Researcher: The target is a SnoaL-like domain-containing protein from Pseudomonadota: MKFNDTAPVMTPAGGVPLWLASLAENATLEATVLKRPIEGRADILAVIKHAVSLYEFQHHSYKGTIGDGLYMESYRSQIQGVPIETVVVAHLNEQGETDSVVINHRPLDAALLFSKLMWERVDERFRDCYLTGPEAAAL

The starting minibinder is: SIEALRKLTEDFVASGYKDPDKFRKQLVKIIEEMKGTPEEDPVKDVFMLLQVSPGQLDEALAEAAKNKKLMKAYVEILLVFIN

Computed backbone of the complex, before any changes:
């Protein structure tokens, strides 16, 4: 299935997705590649820094609101030459701050590579959130 | 250079976000000067986070200049990536 890359983008003006720029202080991040949630704006940004550095490019197929305070985006990327696709769903509270984010990756082998590369790069306090190469091999 | 981006951004914060249009113009200029150089790789992370094409960056920052909360959020994101 292919997302329509000409679909209207219903995000606010300015080109920056509100979800990342407007993270609440106590926001939560859940993801395919995370074994447990990450709590707090500062910790989420610290992790996202490394995730963005892995992407060679980011080609969006959708960005927009989907009702009930929910924002969704999807994009194609590559990590070390391996294609990866991402869906982000964010909830915005009544103040327009993002209080909940879910990030999913596909296909599974790219998600496992992403998790391994994140484990290698994140601060030690986040390492147990990600699956290592040996752990993945043992599944 | 990345060091020029860092200094510009830190000076803007130290000023209390004074003159955001000046900050915008200087930021766009530095980023444009880095295109096609070895330093372009760190800049791609900025564009990915801001989710704009290089050609849209100036317009996006001009909108942020009208909104101090949004500009502060952009600057915080920049500092996370360039530090």
């Amino acid at each position: 299935m292919k997302f329509n890359d000409t679909a209207p983008v219903m995000t606010p003006a300015g080109g920056v997705p509100l979800w990342l720029a407007s993270l609440a202080e106590n926001a939560t991040l859940e993801a395919t590649v995370l074994k447990r949630p990450i709590e707090g704006r500062a910790d989420i940004l610290a992790v996202i820094k490394h995730a963005v550095s892995l992407y060679e490019f980011q080609h969006h197929s959708y960005k927009g609101t989907i009702g009930d305070g929910l924002y969704m985006e999807s994009y194609r990327s590559q990590i070390q030459g391996v294609p990866i696709e991402t869906v982000v769903v964010a909830h915005l509270n009544e103040q327009g701050e993002t209080d909940s984010v879910v990030i999913n990756h596909r296909p599974l082998d790219a998600a496992l590579l992403f998790s391994k590369l994140m484990w290698e790069r994140v601060d030690e306090r986040f390492r147990d959130c990600y699956l290592t190469g040996p752990e993945a091999a043992a599944l | 250079s990345i060091e020029a981006l860092r200094k510009l951004t830190e000076d803007f914060v130290a000023s209390g976000y004074k003159d955001p249009d000046k900050f915008r113009k200087q930021l766009v200029k530095i980023i444009e000067e880095m295109k096609g150089t070895p330093e372009e790789d760190p800049v791609k992370d900025v564009f990915m986070l801001l989710q704009v094409s290089p050609g849209q960056l100036d317009e996006a920052l001009a909108e942020a200049a009208k909104n101090k909360k949004l500009m502060k959020a952009y600057v915080e994101i920049l500092l996370v990536f360039i530090n």

Modeller: All structures and binding outcomes here come from computational prediction rather than measurement.

Researcher: Does changing the binder's methionine 48 to lysine enhance predicted affinity over the starting design?

Modeller: No, it is comparable. Neither version of this helix 3 residue gives a reliable bound arrangement, so there are no contacts to compare. Met48 stays.

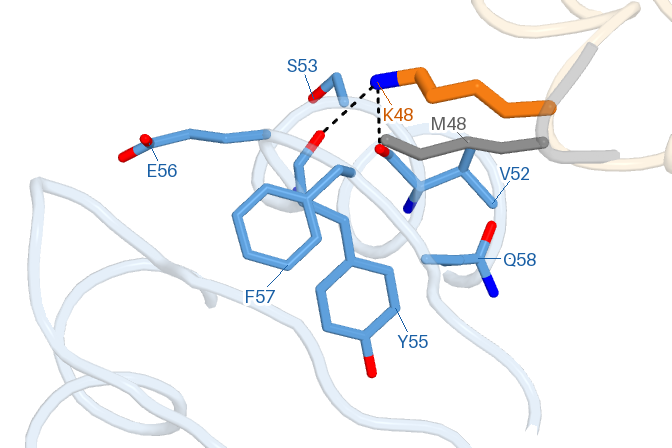
Methionine 48 to lysine near target Val52, Tyr55 and Gln58, with the old side chain gray, the new one orange and target residues blue. In every panel, a dashed line is a polar contact in that particular model; the description keeps to bonds found in a majority of the models.

Researcher: With proline 42 to lysine, how does modelled binding compare?

Modeller: It is far better, and this mutant becomes the working design. Lys42 makes no consistent contact with the target, so the effect is probably indirect. Proline lacks a backbone amide hydrogen, and replacing it may let helix 3 form more regularly and present its other side chains.

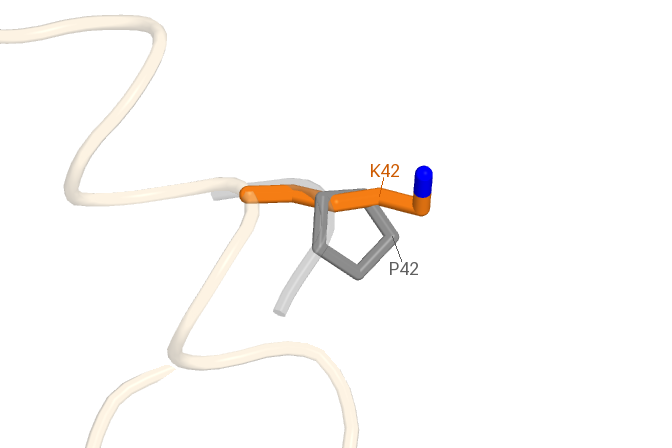
Proline 42 to lysine, with no target residue near enough to draw.

Researcher: Should I expect isoleucine 82 to threonine to boost binding?

Modeller: Yes, a boost is predicted, and Thr82 joins Lys42 in the working design. Neither side chain engages the target steadily from this spot at the end of helix 5, so contacts don't explain the gain. A more polar residue may simply suit the position.

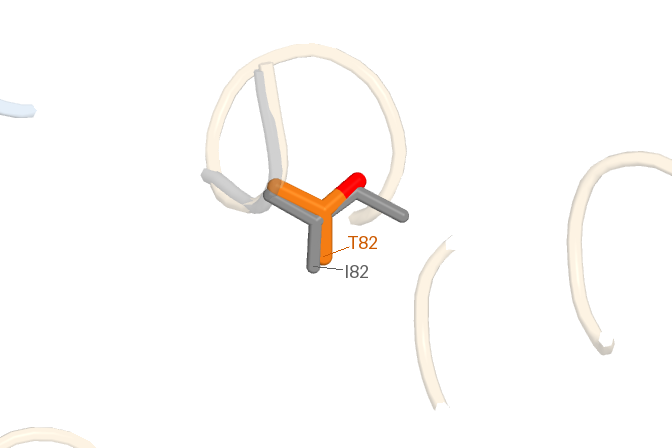
Isoleucine 82 to threonine, with no target residue in range.

Researcher: Does lysine 44 to valine increase predicted binding, decrease it or leave it unchanged?

Modeller: It decreases it sharply. Lys44, in helix 3, hydrogen bonds to the backbone of target Tyr55 and lies against Glu56. With valine, which is short and has no side-chain donor, the binder has no dependable placement. Lysine stays.

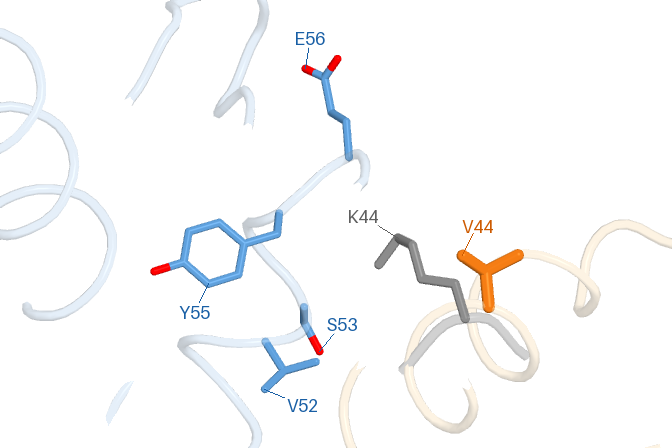
Lysine 44 to valine, beside target Val52, Ser53, Tyr55 and Glu56.

Researcher: Does the aspartate 45 to lysine mutant show enhanced affinity?

Modeller: No, its predicted affinity is greatly diminished, so Asp45 stays. Both side chains rest against Val52 and Ser53 in a target helix. However, binder Lys44 loses its hydrogen bond to the Tyr55 backbone, and a new contact between binder Ile77 and target Leu20 evidently cannot compensate. The substitution seems to disturb its neighbour.

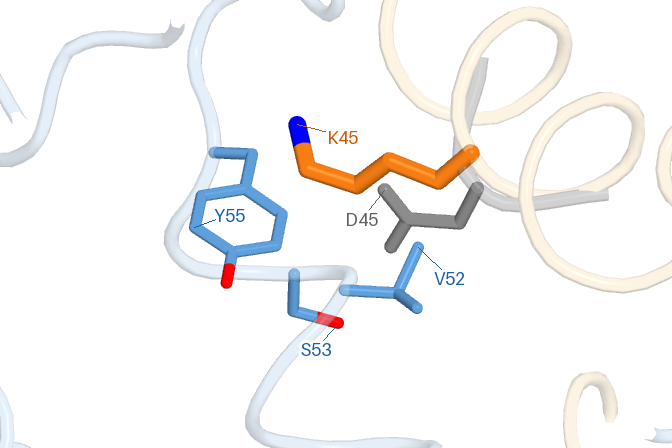
Aspartate 45 to lysine, beside target Val52, Ser53 and Tyr55.

Researcher: How does lysine 44 to phenylalanine compare with the working design?

Modeller: It is predicted to bind far worse and is dropped. Lysine's contacts with target Tyr55 and Glu56 give way to an uncertain docking. Since small and large hydrophobic replacements both fare badly, I infer that this site needs a flexible chain whose amine can reach backbone oxygens.

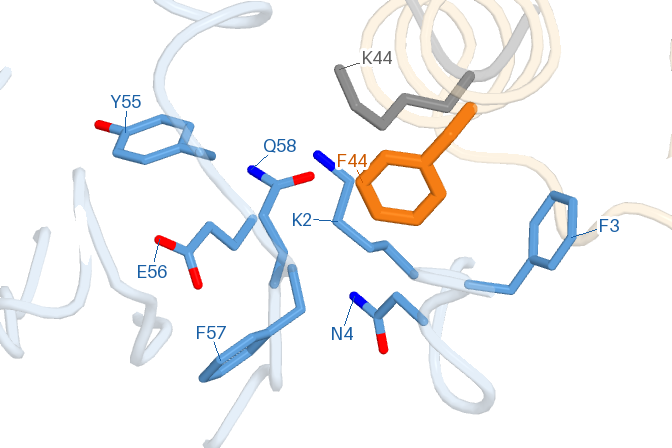
Lysine 44 to phenylalanine, with target residues including Phe3, Tyr55, Glu56 and Phe57.

Researcher: Is a boost likely from leucine 49 to methionine?

Modeller: No, expect binding to decline. Binder Leu49, in helix 3, nestles against target Leu20, Ile48 and Val52. Methionine keeps Ile48 and Val52 and reaches target Lys49, but gives up Leu20. Leucine's branched shape probably fits this hydrophobic patch better, and it is retained.

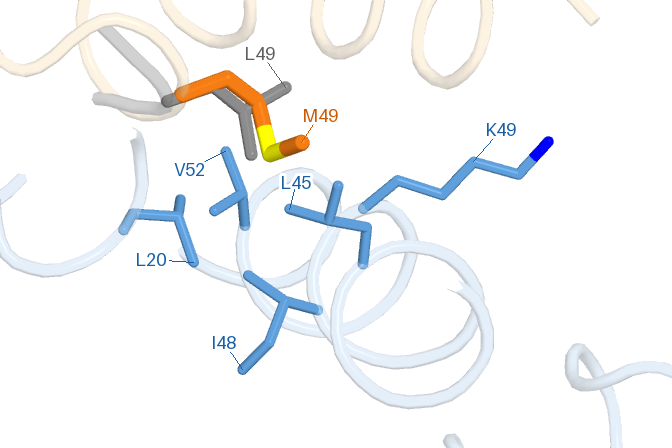
Leucine 49 to methionine, among target Leu20, Leu45, Ile48, Lys49 and Val52.

Researcher: How would you classify the effect of glutamine 51 to serine?

Modeller: As a large decrease in computed binding. From a binder loop, Gln51 hydrogen bonds to the backbone of target Pro17, Trp19 and Leu20 and leans on Leu18. Its amide can both donate and accept, which suits that target loop. Serine is presumably too short to do the same, and the mutant has no well-defined binding position. Gln51 stays.

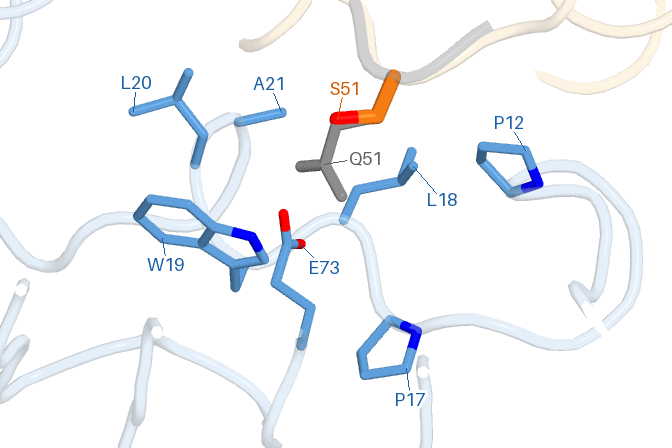
Glutamine 51 to serine, beside the target loop from Pro17 to Ala21.

Researcher: Is affinity enhanced by aspartate 41 to glycine?

Modeller: No, the prediction is comparable. Neither residue holds a contact with the target from this part of helix 3, which may be why losing the side chain matters little. The working design keeps Asp41.

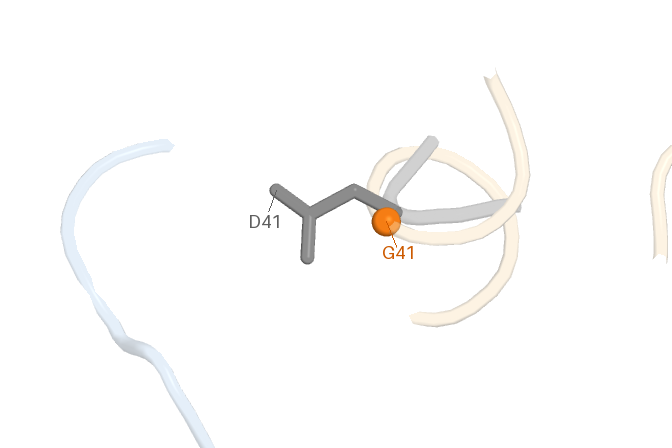
Aspartate 41 to glycine, with no target residue close enough to show.

Researcher: Following phenylalanine 81 to tyrosine, how does the binder compare?

Modeller: It is predicted to bind better, so Tyr81 is carried forward with Lys42 and Thr82. Either ring only grazes target Lys49 from helix 5. The added hydroxyl may suit a partly exposed edge of the interface, but no new contact accounts for the improvement.

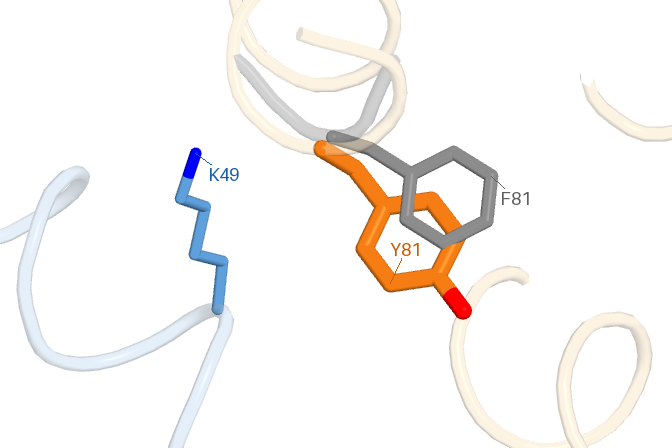
Phenylalanine 81 to tyrosine, next to target Lys49.

Researcher: Should I expect stronger binding from aspartate 45 to glycine?

Modeller: No, expect a steep decline. Aspartate sits against target Val52 and Ser53, whereas the glycine mutant cannot be placed with confidence. Glycine offers no side chain for that surface and may also loosen helix 3. The substitution is discarded.

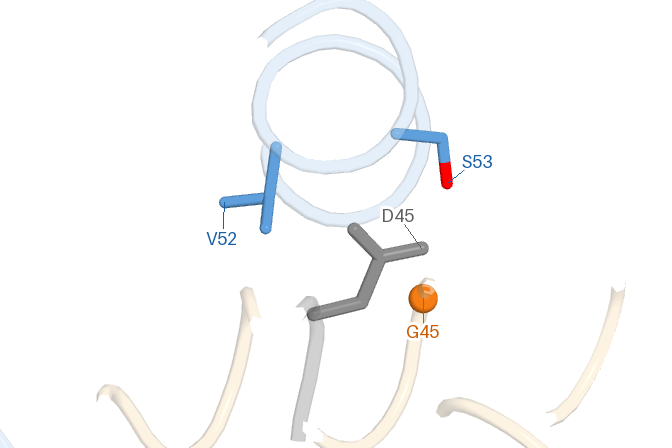
Aspartate 45 to glycine, opposite target Val52 and Ser53.

Researcher: Is binding increased, decreased or unchanged by leucine 49 to threonine?

Modeller: Greatly decreased in the prediction. Leucine touches both Leu20 and Val52 of the target here, while the smaller, more polar threonine keeps only Leu20. Binder Lys44 also slips off target Glu56, although binder Tyr81 settles against target Lys49. Methionine and threonine each lose one side of the patch, suggesting that bridging Leu20 and Val52 is what counts. Leucine stays.

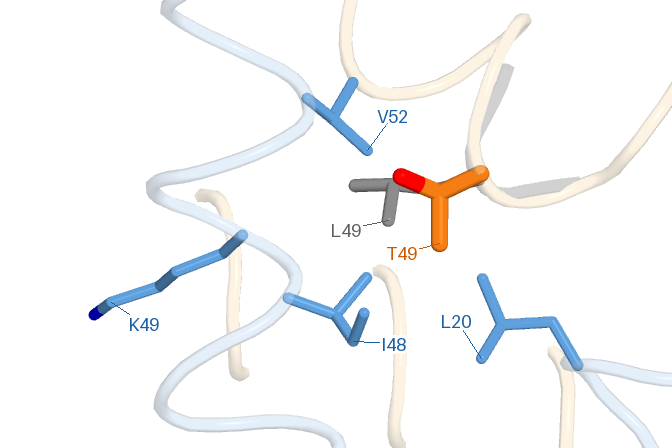
Leucine 49 to threonine, among target Leu20, Ile48, Lys49 and Val52.

Researcher: Does aspartate 45 to glutamate give enhanced affinity?

Modeller: No, modelled affinity is much diminished, and we keep aspartate. Glutamate preserves the charge and still meets target Val52 and Ser53, but binder Lys44 loses a hydrogen bond that the working design makes to the Val52 backbone. Charge alone is therefore not enough. As with lysine here, the longer side chain appears to unsettle Lys44.

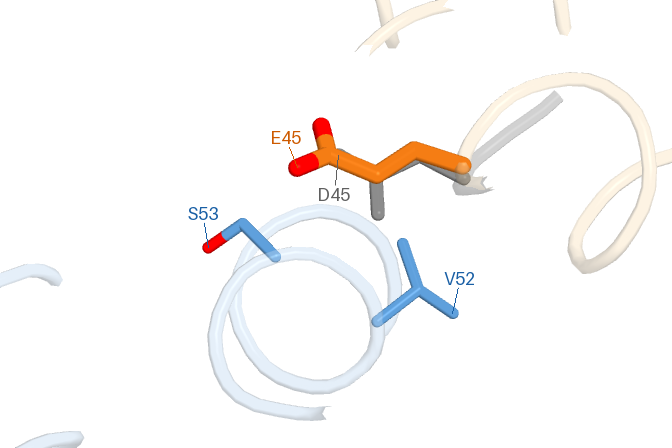
Aspartate 45 to glutamate, opposite target Val52 and Ser53.

Researcher: How does the aspartate 41 to isoleucine mutant compare with the working design?

Modeller: It is expected to bind comparably and is not adopted. Aspartate has no lasting target contact, while isoleucine brushes target Glu56, and binder Gln51 gains contact with target Trp19. Those additions bring no clear benefit. Together with glycine, this suggests a tolerant, peripheral position.

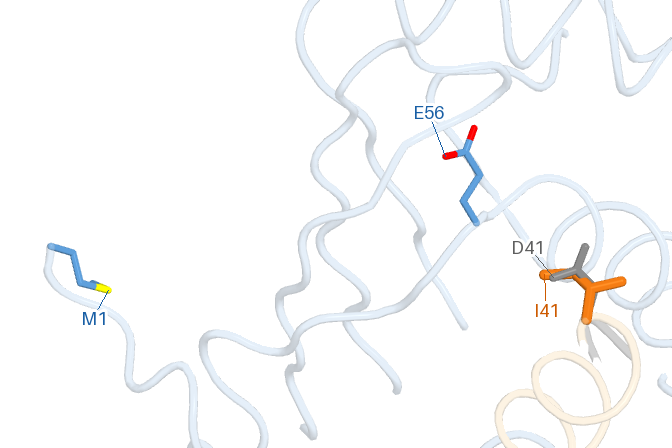
Isoleucine replacing aspartate 41, near target Met1 and Glu56.

Researcher: Would glutamate 40 to glutamine boost binding?

Modeller: No, expect little change. Neither side chain forms a persistent target contact from helix 3, so the negative charge seems dispensable. Glu40 remains in the working design.

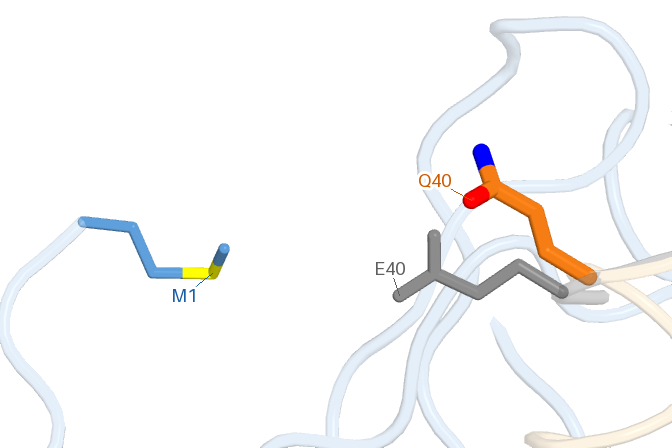
Glutamate 40 to glutamine, near target Met1.

Researcher: Which way does predicted binding go, if any, with glutamate 76 to serine?

Modeller: Down, by a lot. Glu76, in helix 5, forms a salt bridge with target Arg41 and lies against both that residue and Leu45. Serine has neither the charge nor the reach, which probably explains why the complex loses its defined arrangement. Glu76 stays.

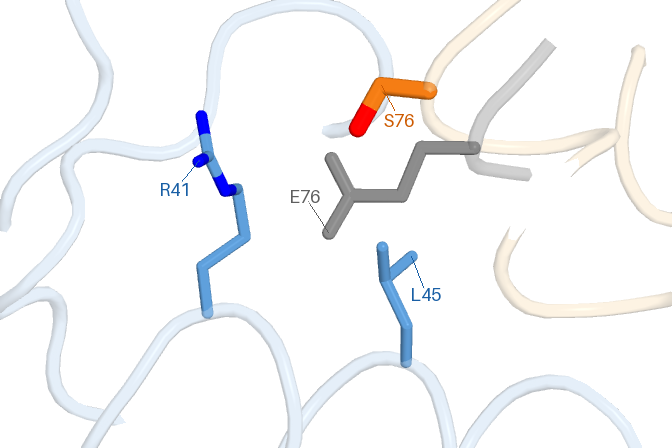
Glutamate 76 to serine, facing target Arg41 and Leu45.

Researcher: Does the aspartate 45 to serine mutant show enhanced affinity?

Modeller: No, predicted affinity is diminished, though less severely than with the other replacements here. Serine only skims target Val52 and Ser53, where aspartate makes firm contact. Binder Lys44 loses its hydrogen bonds to the Val52 and Tyr55 backbone and its contact with Glu56. A short polar residue may be a partial substitute, but aspartate seems to support Lys44 best, and it stays.

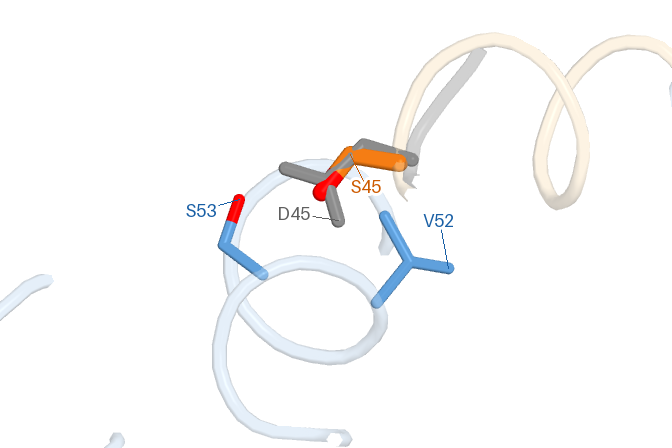
Aspartate 45 to serine, opposite target Val52 and Ser53.

Researcher: Which design is best overall?

Modeller: The one combining proline 42 to lysine, isoleucine 82 to threonine and phenylalanine 81 to tyrosine. It is predicted to bind far better than the start, with a confidently modelled interface. Its sequence is: SIEALRKLTEDFVASGYKDPDKFRKQLVKIIEEMKGTPEEDKVKDVFMLLQVSPGQLDEALAEAAKNKKLMKAYVEILLVYTN

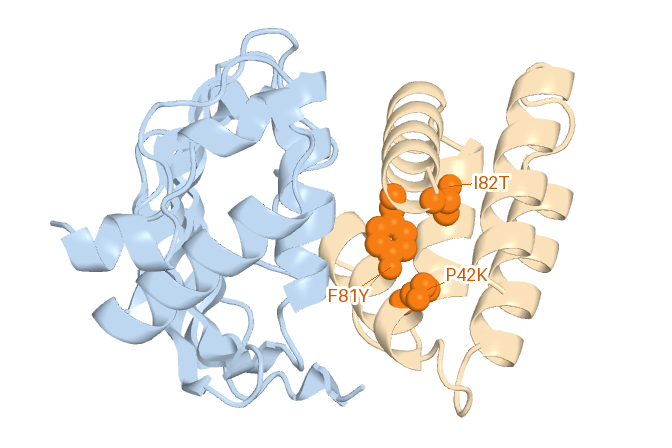
The final complex, with the target pale blue, the binder pale orange and side chains that differ from the start as orange spheres.

Researcher: What does this target want from a binder?

Modeller: The predictions favor hydrogen bonds to the target's loop and helix backbone around a hydrophobic centre. On the binder, that means a long amine at Lys44 for Val52 and Tyr55, an amide at Gln51 for Pro17, Trp19 and Leu20, and a branched hydrophobe at Leu49 bridging Leu20 and Val52. They also favor the short carboxylate of Asp45 against Val52 and Ser53, and the longer one of Glu76 paired with target Arg41.

Other modelled contacts have no informative substitutions to show their importance. Binder Met48 lies against target Val52, Tyr55 and Gln58. Binder Leu70, Ala73, Tyr74 and Ile77 cover target Leu18, Leu20 and Ala21. Binder Lys69 pairs with target Glu97, and binder Val80 meets target Leu45 and Lys49, hydrogen bonding to the latter through its own backbone.

The predictions argue against proline at binder position 42, hydrophobic residues at 44, lengthening or trimming 45, reshaping 49, and shortening 51 or 76. Positions 40 and 41 look tolerant. The predicted gains all come from positions with little or no target contact, favoring lysine at 42 and the more polar tyrosine and threonine at 81 and 82, with the contacting residues left intact.